# Fitting a minibinder to a rubredoxin-type protein

A tryptophan set in a loop marks this site on a rubredoxin-type Fe(Cys)4 protein from Paraburkholderia, amid other nonpolar side chains and a scattering of charges. All structures here were computed, and each outcome came from comparing modelled interfaces, not from measurement.

Target sequence: MAPTASSFSADLTHRIEGAFEQIAQTRMCDLPFLNSRLSVAAVAFRPWQSSWIGVLVTPWGINLLQLPTSDAPFPPTRADAVTEVALPGGIMPFMPARLDTLGEFRMCSLFSPARQFADQETALVTAWETMRLLFEPESVAQPKVGSDGSAQVHPDRPDRFRRRLFGLQP

Starting binder, 70 residues: MSKETKEIKEEYVEILEEALKREKASDKQKKLIRKILKEMKKSTDIDELRRLFSRMLLAFIVDYERFLRR

A model of the two together, with the target as the first chain:
Amino acid sequence: MAPTASSFSADLTHRIEGAFEQIAQTRMCDLPFLNSRLSVAAVAFRPWQSSWIGVLVTPWGINLLQLPTSDAPFPPTRADAVTEVALPGGIMPFMPARLDTLGEFRMCSLFSPARQFADQETALVTAWETMRLLFEPESVAQPKVGSDGSAQVHPDRPDRFRRRLFGLQP
Amino acid sequence: MSKETKEIKEEYVEILEEALKREKASDKQKKLIRKILKEMKKSTDIDELRRLFSRMLLAFIVDYERFLRR
Repeated sequence: MAPTASSFSADLTHRIEGAFEQIAQTRMCDLPFLNSRLSVAAVAFRPWQSSWIGVLVTPWGINLLQLPTSDAPFPPTRADAVTEVALPGGIMPFMPARLDTLGEFRMCSLFSPARQFADQETALVTAWETMRLLFEPESVAQPKVGSDGSAQVHPDRPDRFRRRLFGLQP
Repeated sequence: MSKETKEIKEEYVEILEEALKREKASDKQKKLIRKILKEMKKSTDIDELRRLFSRMLLAFIVDYERFLRR
């Protein structure tokens, strides 16, 4: 019986959660801006080109993560570099990262710190809505949706994306 | 500078200044926080402010010494 895409996604999710749960207990456990109402969760990871993109919820923030597939690893990149990743819903700036448990990957801040989230469920809803906005921008409630998609293209405005996401939260 | 940018900058600066006062903060962590704080105070660009804060977070997440040698 061949593994399903759902089984592979769950395995990736558990790897990411395990790595960041360890970090939450060690390197990040005593920082003053933690939101103790939040816990580590890897949300809505999906394939995109030669990578996986999803949302990581942590006590210190909510971030997009991009992990390469095993056959297309990311090159080592200087710590202060920014890679612009073009997604259907916007162009997002990613910074390089590396962990022994995950190899080379990329992170993009969405909410740092995450003090505004009253509980984990609210953070998870925001994570799902983020992925809907980024990958299904025409499915998100908008004042008007053009059939050719021309009205809502904002390719190089990360702050504008965050404003759209913030406005969707009740 | 916009009202939103000013509010975010004030929040980040407050967080970093509070982190400097932690008794458990290592000398390396304090040095990094001071460097970022200096750059942050000069900035009026919201994207730069977010990158600076993210760089501080990332440096605590990864193995800072190995990451910086690159």

The binder's third helix initially laid Leu57, Leu58, Phe60 and Ile61 against the target's Phe33, Met95, Leu31 and Trp60, respectively. Each mutant was made from, and compared with, the best design so far, called the reference.

## 1. Methionine in place of Asp47

Asp47, in the binder's third helix, grazed the target's Pro158, Asp159 and Arg162. With methionine there, predicted binding was essentially unaffected, and the reference stood. Met47 rested on the target's Gly167, probably too peripheral a contact to matter.

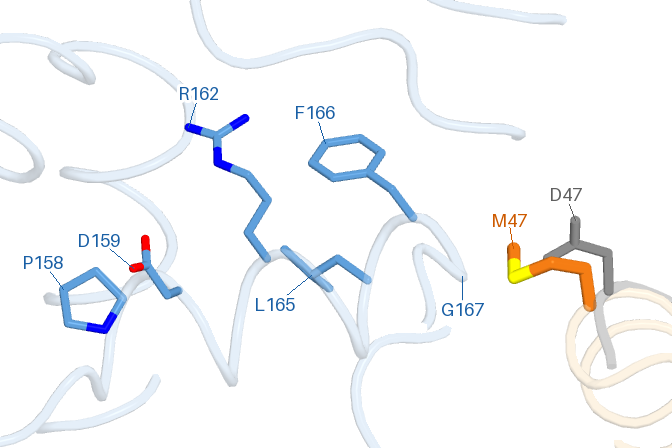
Methionine (orange) in place of Asp47 (gray), with target residues in blue, including Asp159, Arg162 and Gly167. Dashes in these pictures mark polar contacts in a single prediction; the discussion ignores those that don't recur across predictions.

## 2. Histidine in place of Lys24

The binder's loop residue Lys24 only brushed the target's Asp30. The prediction for histidine was no real change, so it was not kept. His24 found no steady partner, but there had been little to lose.

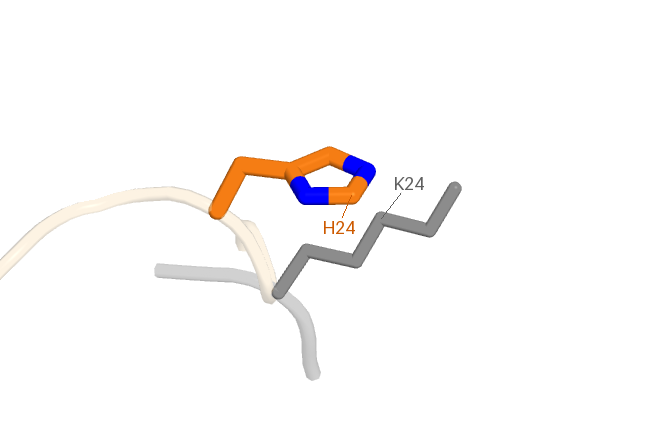
Histidine in place of Lys24, with the old binder laid onto the new pose and no target residue near enough to draw.

## 3. Lysine in place of Asp47

This mutation reversed the binder's charge beside the target's Asp159 and Arg162. The computed change in binding was negligible, and aspartate stayed. Lys47 made no lasting contact, suggesting that charge counted for little here.

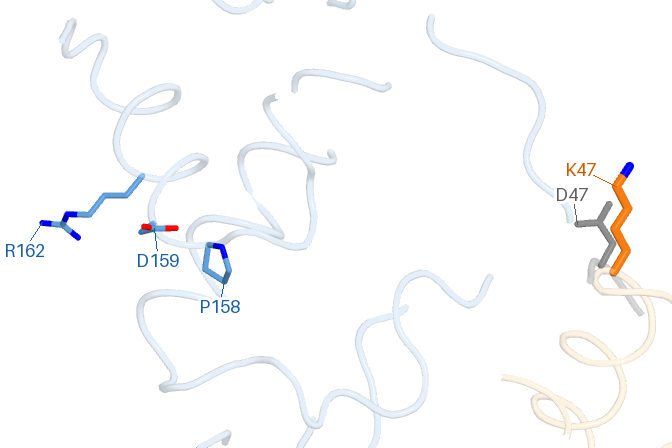
Lysine in place of Asp47, near the target's Pro158, Asp159 and Arg162.

## 4. Isoleucine in place of Arg22, tyrosine in place of Arg51

In a binder loop, Arg22 formed a salt bridge with the target's Asp30 and leaned on Leu31. Arg51, in the third helix, touched the target's Val82. The model favoured binding by this double mutant, which became the reference.

Ile22 gave up the salt bridge but covered the target's Leu31 and Pro32. Tyr51 lay against Val82 and Met95 and hydrogen-bonded to the backbone of Asp80. The binder's Lys24 also gained a hydrogen bond to the target's Cys29 backbone. Both new side chains plausibly suited these nonpolar patches better than arginine, though neither was tested alone.

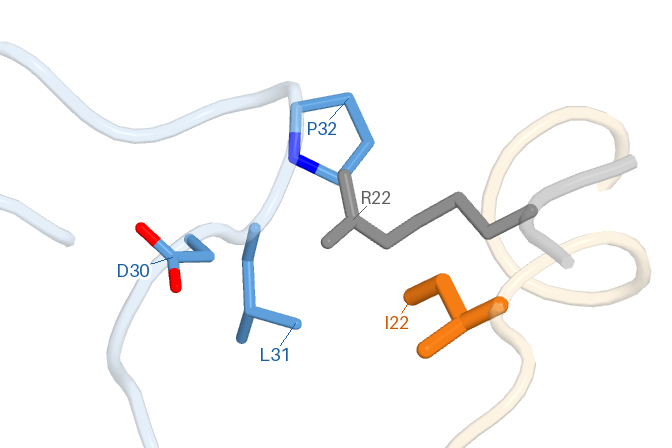
Isoleucine in place of Arg22, beside the target's Asp30, Leu31 and Pro32.

## 5. Tyrosine in place of Glu18, asparagine in place of Phe60

Glu18, in the binder's first helix, skimmed the target's Pro32, while Phe60 now rested on the target's Met28. The pair was predicted to reduce binding and was dropped. Tyr18 reached Pro32, and Asn60 still met Met28. A small amide probably covered methionine less well than a phenyl ring, but either mutation could have been responsible.

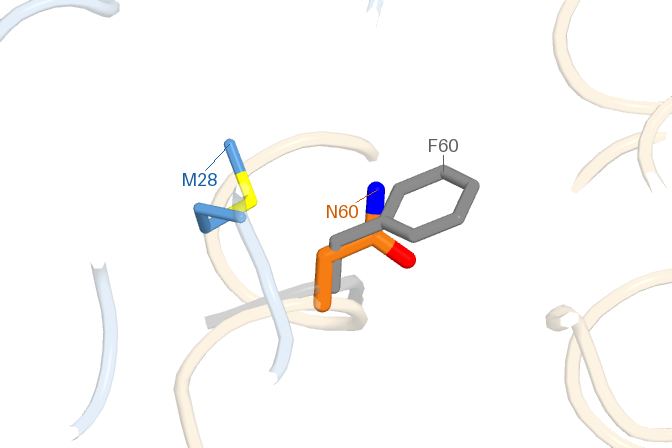
Asparagine in place of Phe60, next to the target's Met28.

## 6. Tyrosine in place of Ile22, isoleucine in place of Arg55

The binder's Ile22 covered the target's Leu31 and Pro32, and Arg55, in the third helix, touched Met95. Computed binding decreased, leaving the reference in place. Ile55 retained Met95, but Tyr22 lay against Asp30 and Leu31. The pose shifted, and the binder's Lys24 lost hydrogen bonds to the target's Thr26 and Cys29 backbone. The bulky ring may have displaced the loop, although its effect was not isolated.

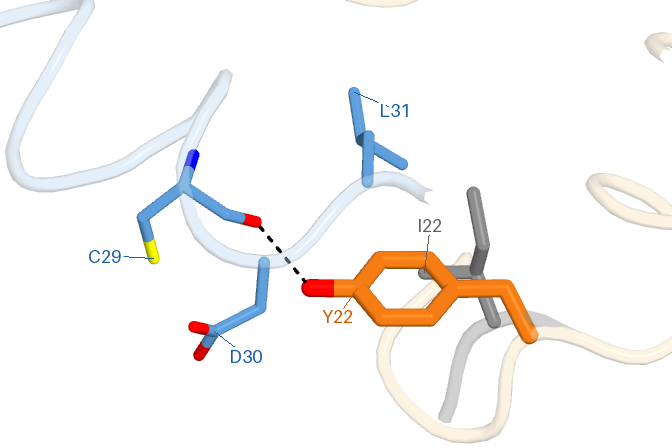
Tyrosine in place of Ile22, with the old binder laid onto the new pose, near the target's Cys29, Asp30 and Leu31.

## 7. Alanine in place of Lys28

Lys28, in the binder's second helix, had no steady contact with the target. With alanine, the modelled interaction improved, and this mutant became the reference.

Ala28 made no contact either, so the effect appeared indirect. The binder's Ser54 gained a hydrogen bond to the target's Ser109, while Ile61 reached Met107 and Val62 reached Ala97. The binder's Arg66 and Arg70 no longer held their charges close to the target's Arg98. Alanine favours helices and may have steadied the fold, but the contacts did not establish a cause.

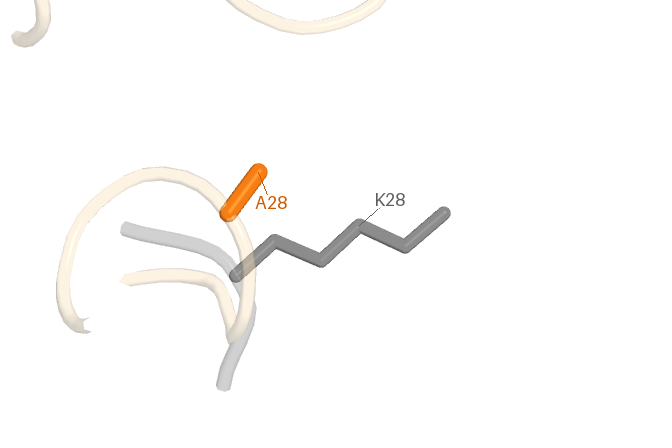
Alanine in place of Lys28, with no target residue near enough to draw.

## 8. Valine in place of Ala19

Ala19, in the binder's first helix, had no regular partner on the target. Valine did little to predicted binding and was not retained. It reached the target's Pro32 and Phe33, but the binder's Ile22 lost Leu31 and Pro32, so one nonpolar contact seemingly replaced another.

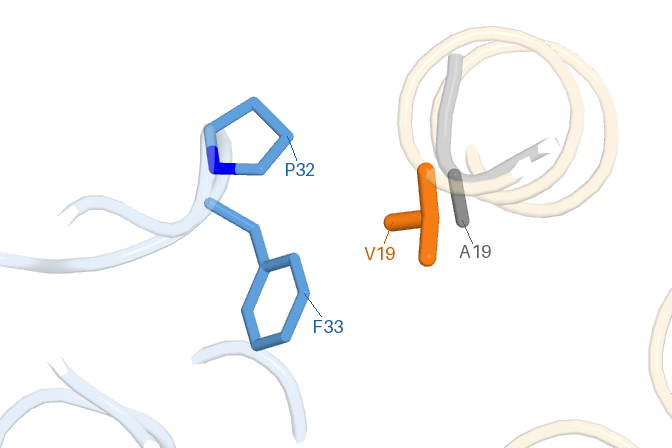
Valine in place of Ala19, against the target's Pro32 and Phe33.

## 9. Methionine in place of Asp47, revisited

In the current reference, the binder's Asp47 still grazed the target's Asp159 and Arg162. Methionine brought no appreciable change in computed binding and was set aside. It merely brushed the target's Phe166 and Gly167, as expected of a rim position.

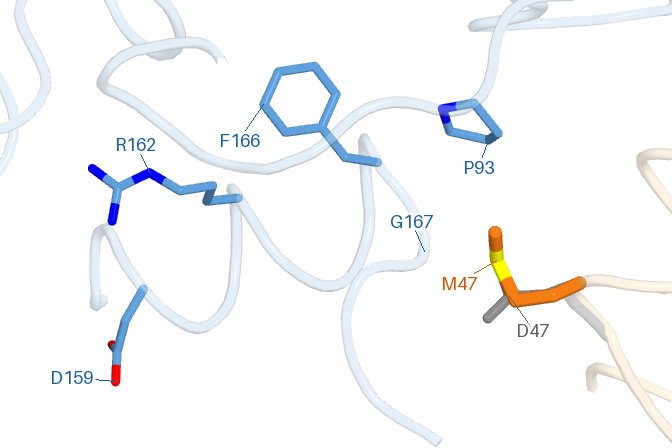
Methionine in place of Asp47, with target residues including Asp159, Arg162, Phe166 and Gly167.

## 10. Glutamine in place of Arg70

The binder's last residue, Arg70, formed a salt bridge with the target's Glu104, hydrogen-bonded to the Thr77 backbone and lay against Pro76 and Arg98. The model disfavoured glutamine, so arginine stayed. Gln70 held none of these contacts. Shorter and uncharged, it apparently could not anchor the end of the chain.

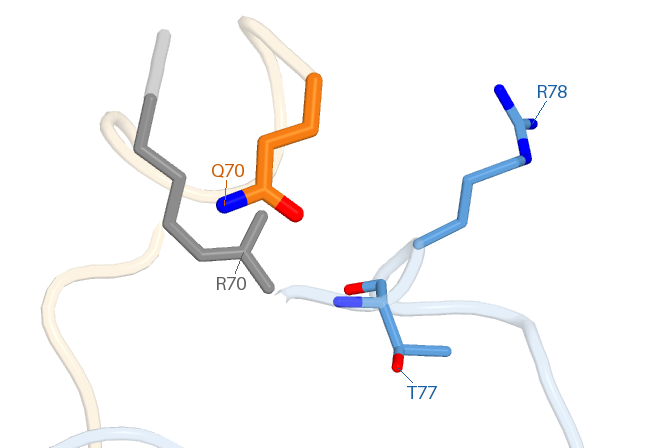
Glutamine in place of Arg70, with the old binder laid onto the new pose, near the target's Thr77 and Arg78.

## 11. Methionine in place of Val62, glutamine in place of Arg70

The binder's loop residue Val62 rested on the target's Ala97, while Arg70 paired with Glu104. Together the mutations were predicted to weaken binding, and neither was kept. Met62 extended across Ala97 and Arg98, but Gln70 only skimmed Arg98 and Glu104. The added packing seemingly failed to compensate for the missing arginine.

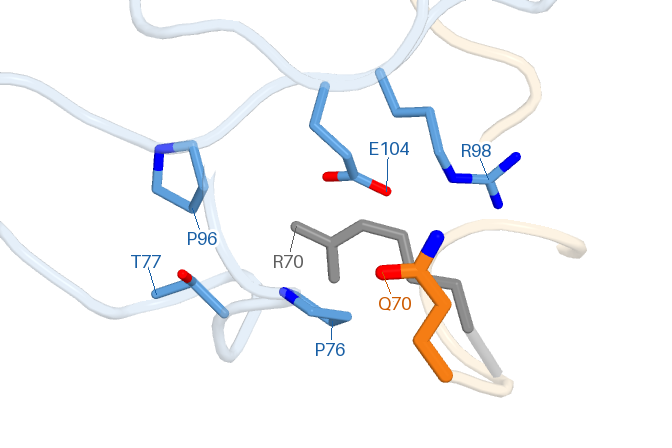
Glutamine in place of Arg70, with target residues including Pro76, Thr77, Arg98 and Glu104.

## 12. Tyrosine in place of Phe60, lysine in place of Arg69

The binder's Phe60 lay on the target's Met28, whereas Arg69, in the fourth helix, had no steady partner. Computed binding fell, and the reference stood. Lys69 remained unengaged. Tyr60 touched the target's Met28 and Leu31, while the binder's Ile22 lost Leu31 and Lys24 lost its bond to Cys29. Crowding by the added hydroxyl was one possible explanation.

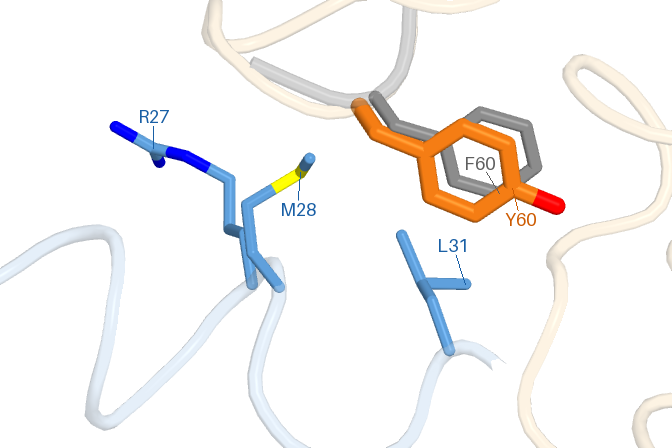
Tyrosine in place of Phe60, beside the target's Arg27, Met28 and Leu31.

## 13. Aspartate in place of Glu4, methionine in place of Leu57

Glu4, in the binder's first helix, by now had no steady contact, while Leu57 pressed on the target's Phe33. The predicted interaction was about the same, and the reference was retained. Asp4 stayed free, and Met57 touched both Phe33 and the target's Trp60, apparently filling much the same nonpolar role as leucine.

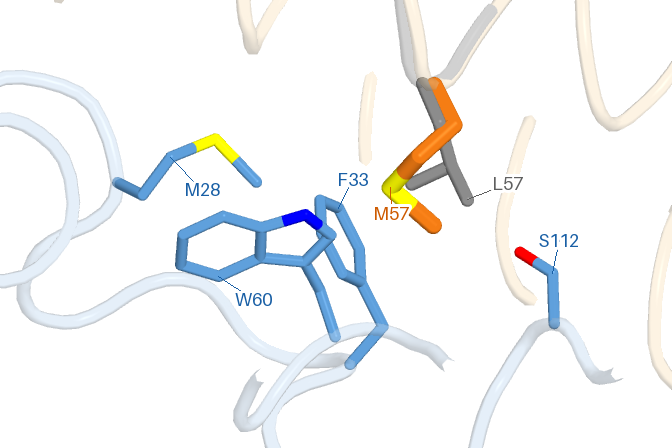
Methionine in place of Leu57, among the target's Met28, Phe33, Trp60 and Ser112.

## 14. Arginine in place of Glu11, leucine in place of Ile22

Glu11, in the binder's first helix, formed a salt bridge with the target's Arg115, and Ile22 covered Leu31 and Pro32. The pair made little difference to predicted binding and was not adopted. Arg11 lost the bridge, and Leu22 kept only Pro32. The bridge therefore seemed dispensable, unless the two effects cancelled.

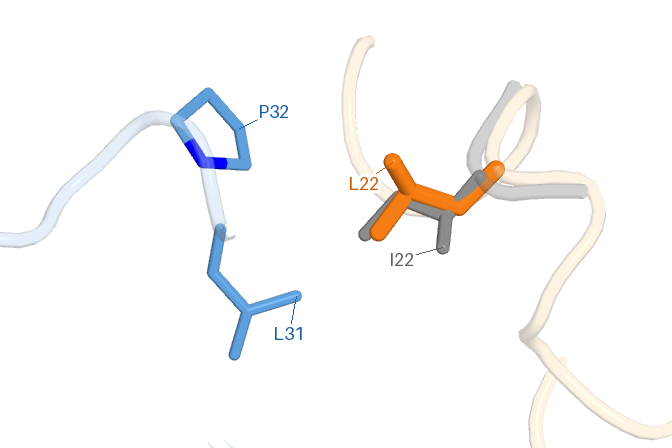
Leucine in place of Ile22, by the target's Leu31 and Pro32.

## 15. Tyrosine in place of Phe60

Here the binder's Phe60, resting on the target's Met28, was changed alone. Computed binding decreased, and phenylalanine stayed. Tyr60 again touched Met28 and Leu31, and the binder's Lys24 again lost the Cys29 backbone, this time pairing with the target's Asp30. One hydroxyl thus sufficed for the loss, perhaps because it fitted poorly among nonpolar side chains.

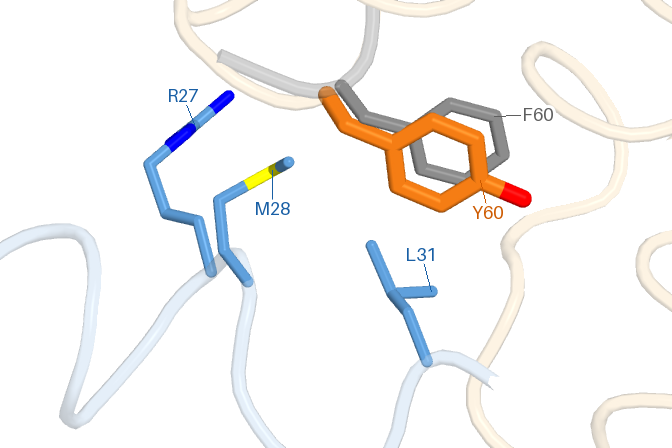
Tyrosine alone in place of Phe60, with the target's Arg27, Met28 and Leu31.

## 16. Isoleucine in place of Arg50

Arg50, in the binder's third helix, leaned on the target's Phe166. The modelled interaction was essentially unaffected by isoleucine, so the reference stood. Ile50 rested on the target's Arg162 instead, apparently an even exchange.

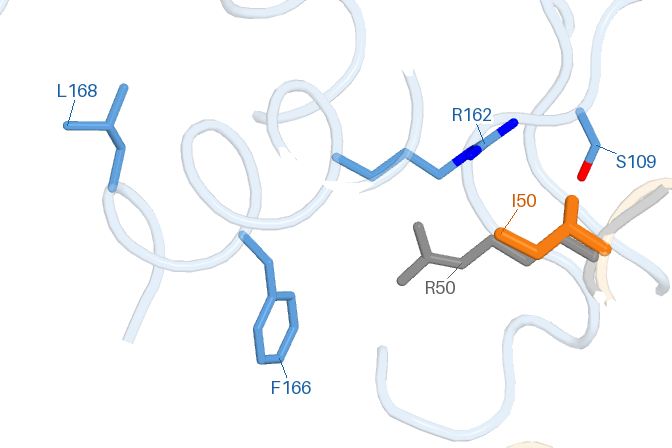
Isoleucine in place of Arg50, near the target's Ser109, Arg162, Phe166 and Leu168.

## What the predictions favoured

The best design was mutant 7, carrying Ile22, Ala28 and Tyr51. Its interface was modelled with confidence, and its predicted binding was far better than that of the starting design.

Final sequence: MSKETKEIKEEYVEILEEALKIEKASDAQKKLIRKILKEMKKSTDIDELRYLFSRMLLAFIVDYERFLRR

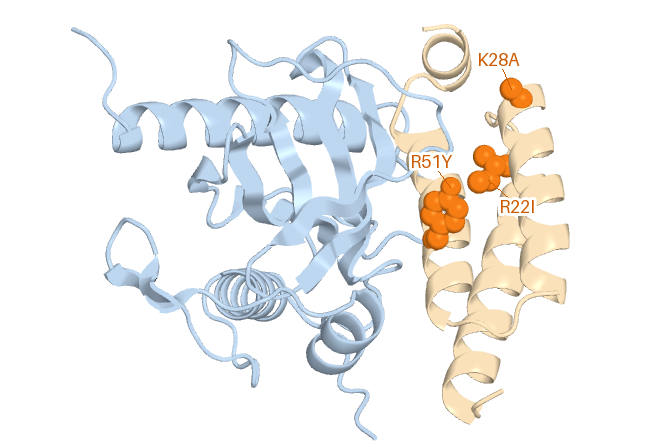
The final complex, with the target pale blue, the binder pale orange and side chains that differ from the start as orange spheres.

The modelled interface rested on a nonpolar core. The binder's Ile15, Phe53, Leu57, Leu58, Ile61 and Phe67 covered target residues including Phe33, Trp60, Met95, Ala97 and Pro113, although of these binder positions only 57 was varied. Around that core, the predictions favoured phenylalanine at binder position 60 against Met28, and a long, positive arginine at 70 for Glu104 and the Thr77 backbone. They also favoured an aliphatic residue at 22 over Leu31 and Pro32 together with tyrosine at 51 over Val82 and Met95, and alanine at 28, away from the target.

The predictions argued against tyrosine at 60 and glutamine at 70 and, less certainly, against asparagine at 60 and tyrosine at 22. Changes at binder positions 19, 24, 47 and 50 offered no predicted gain, even when they added a contact.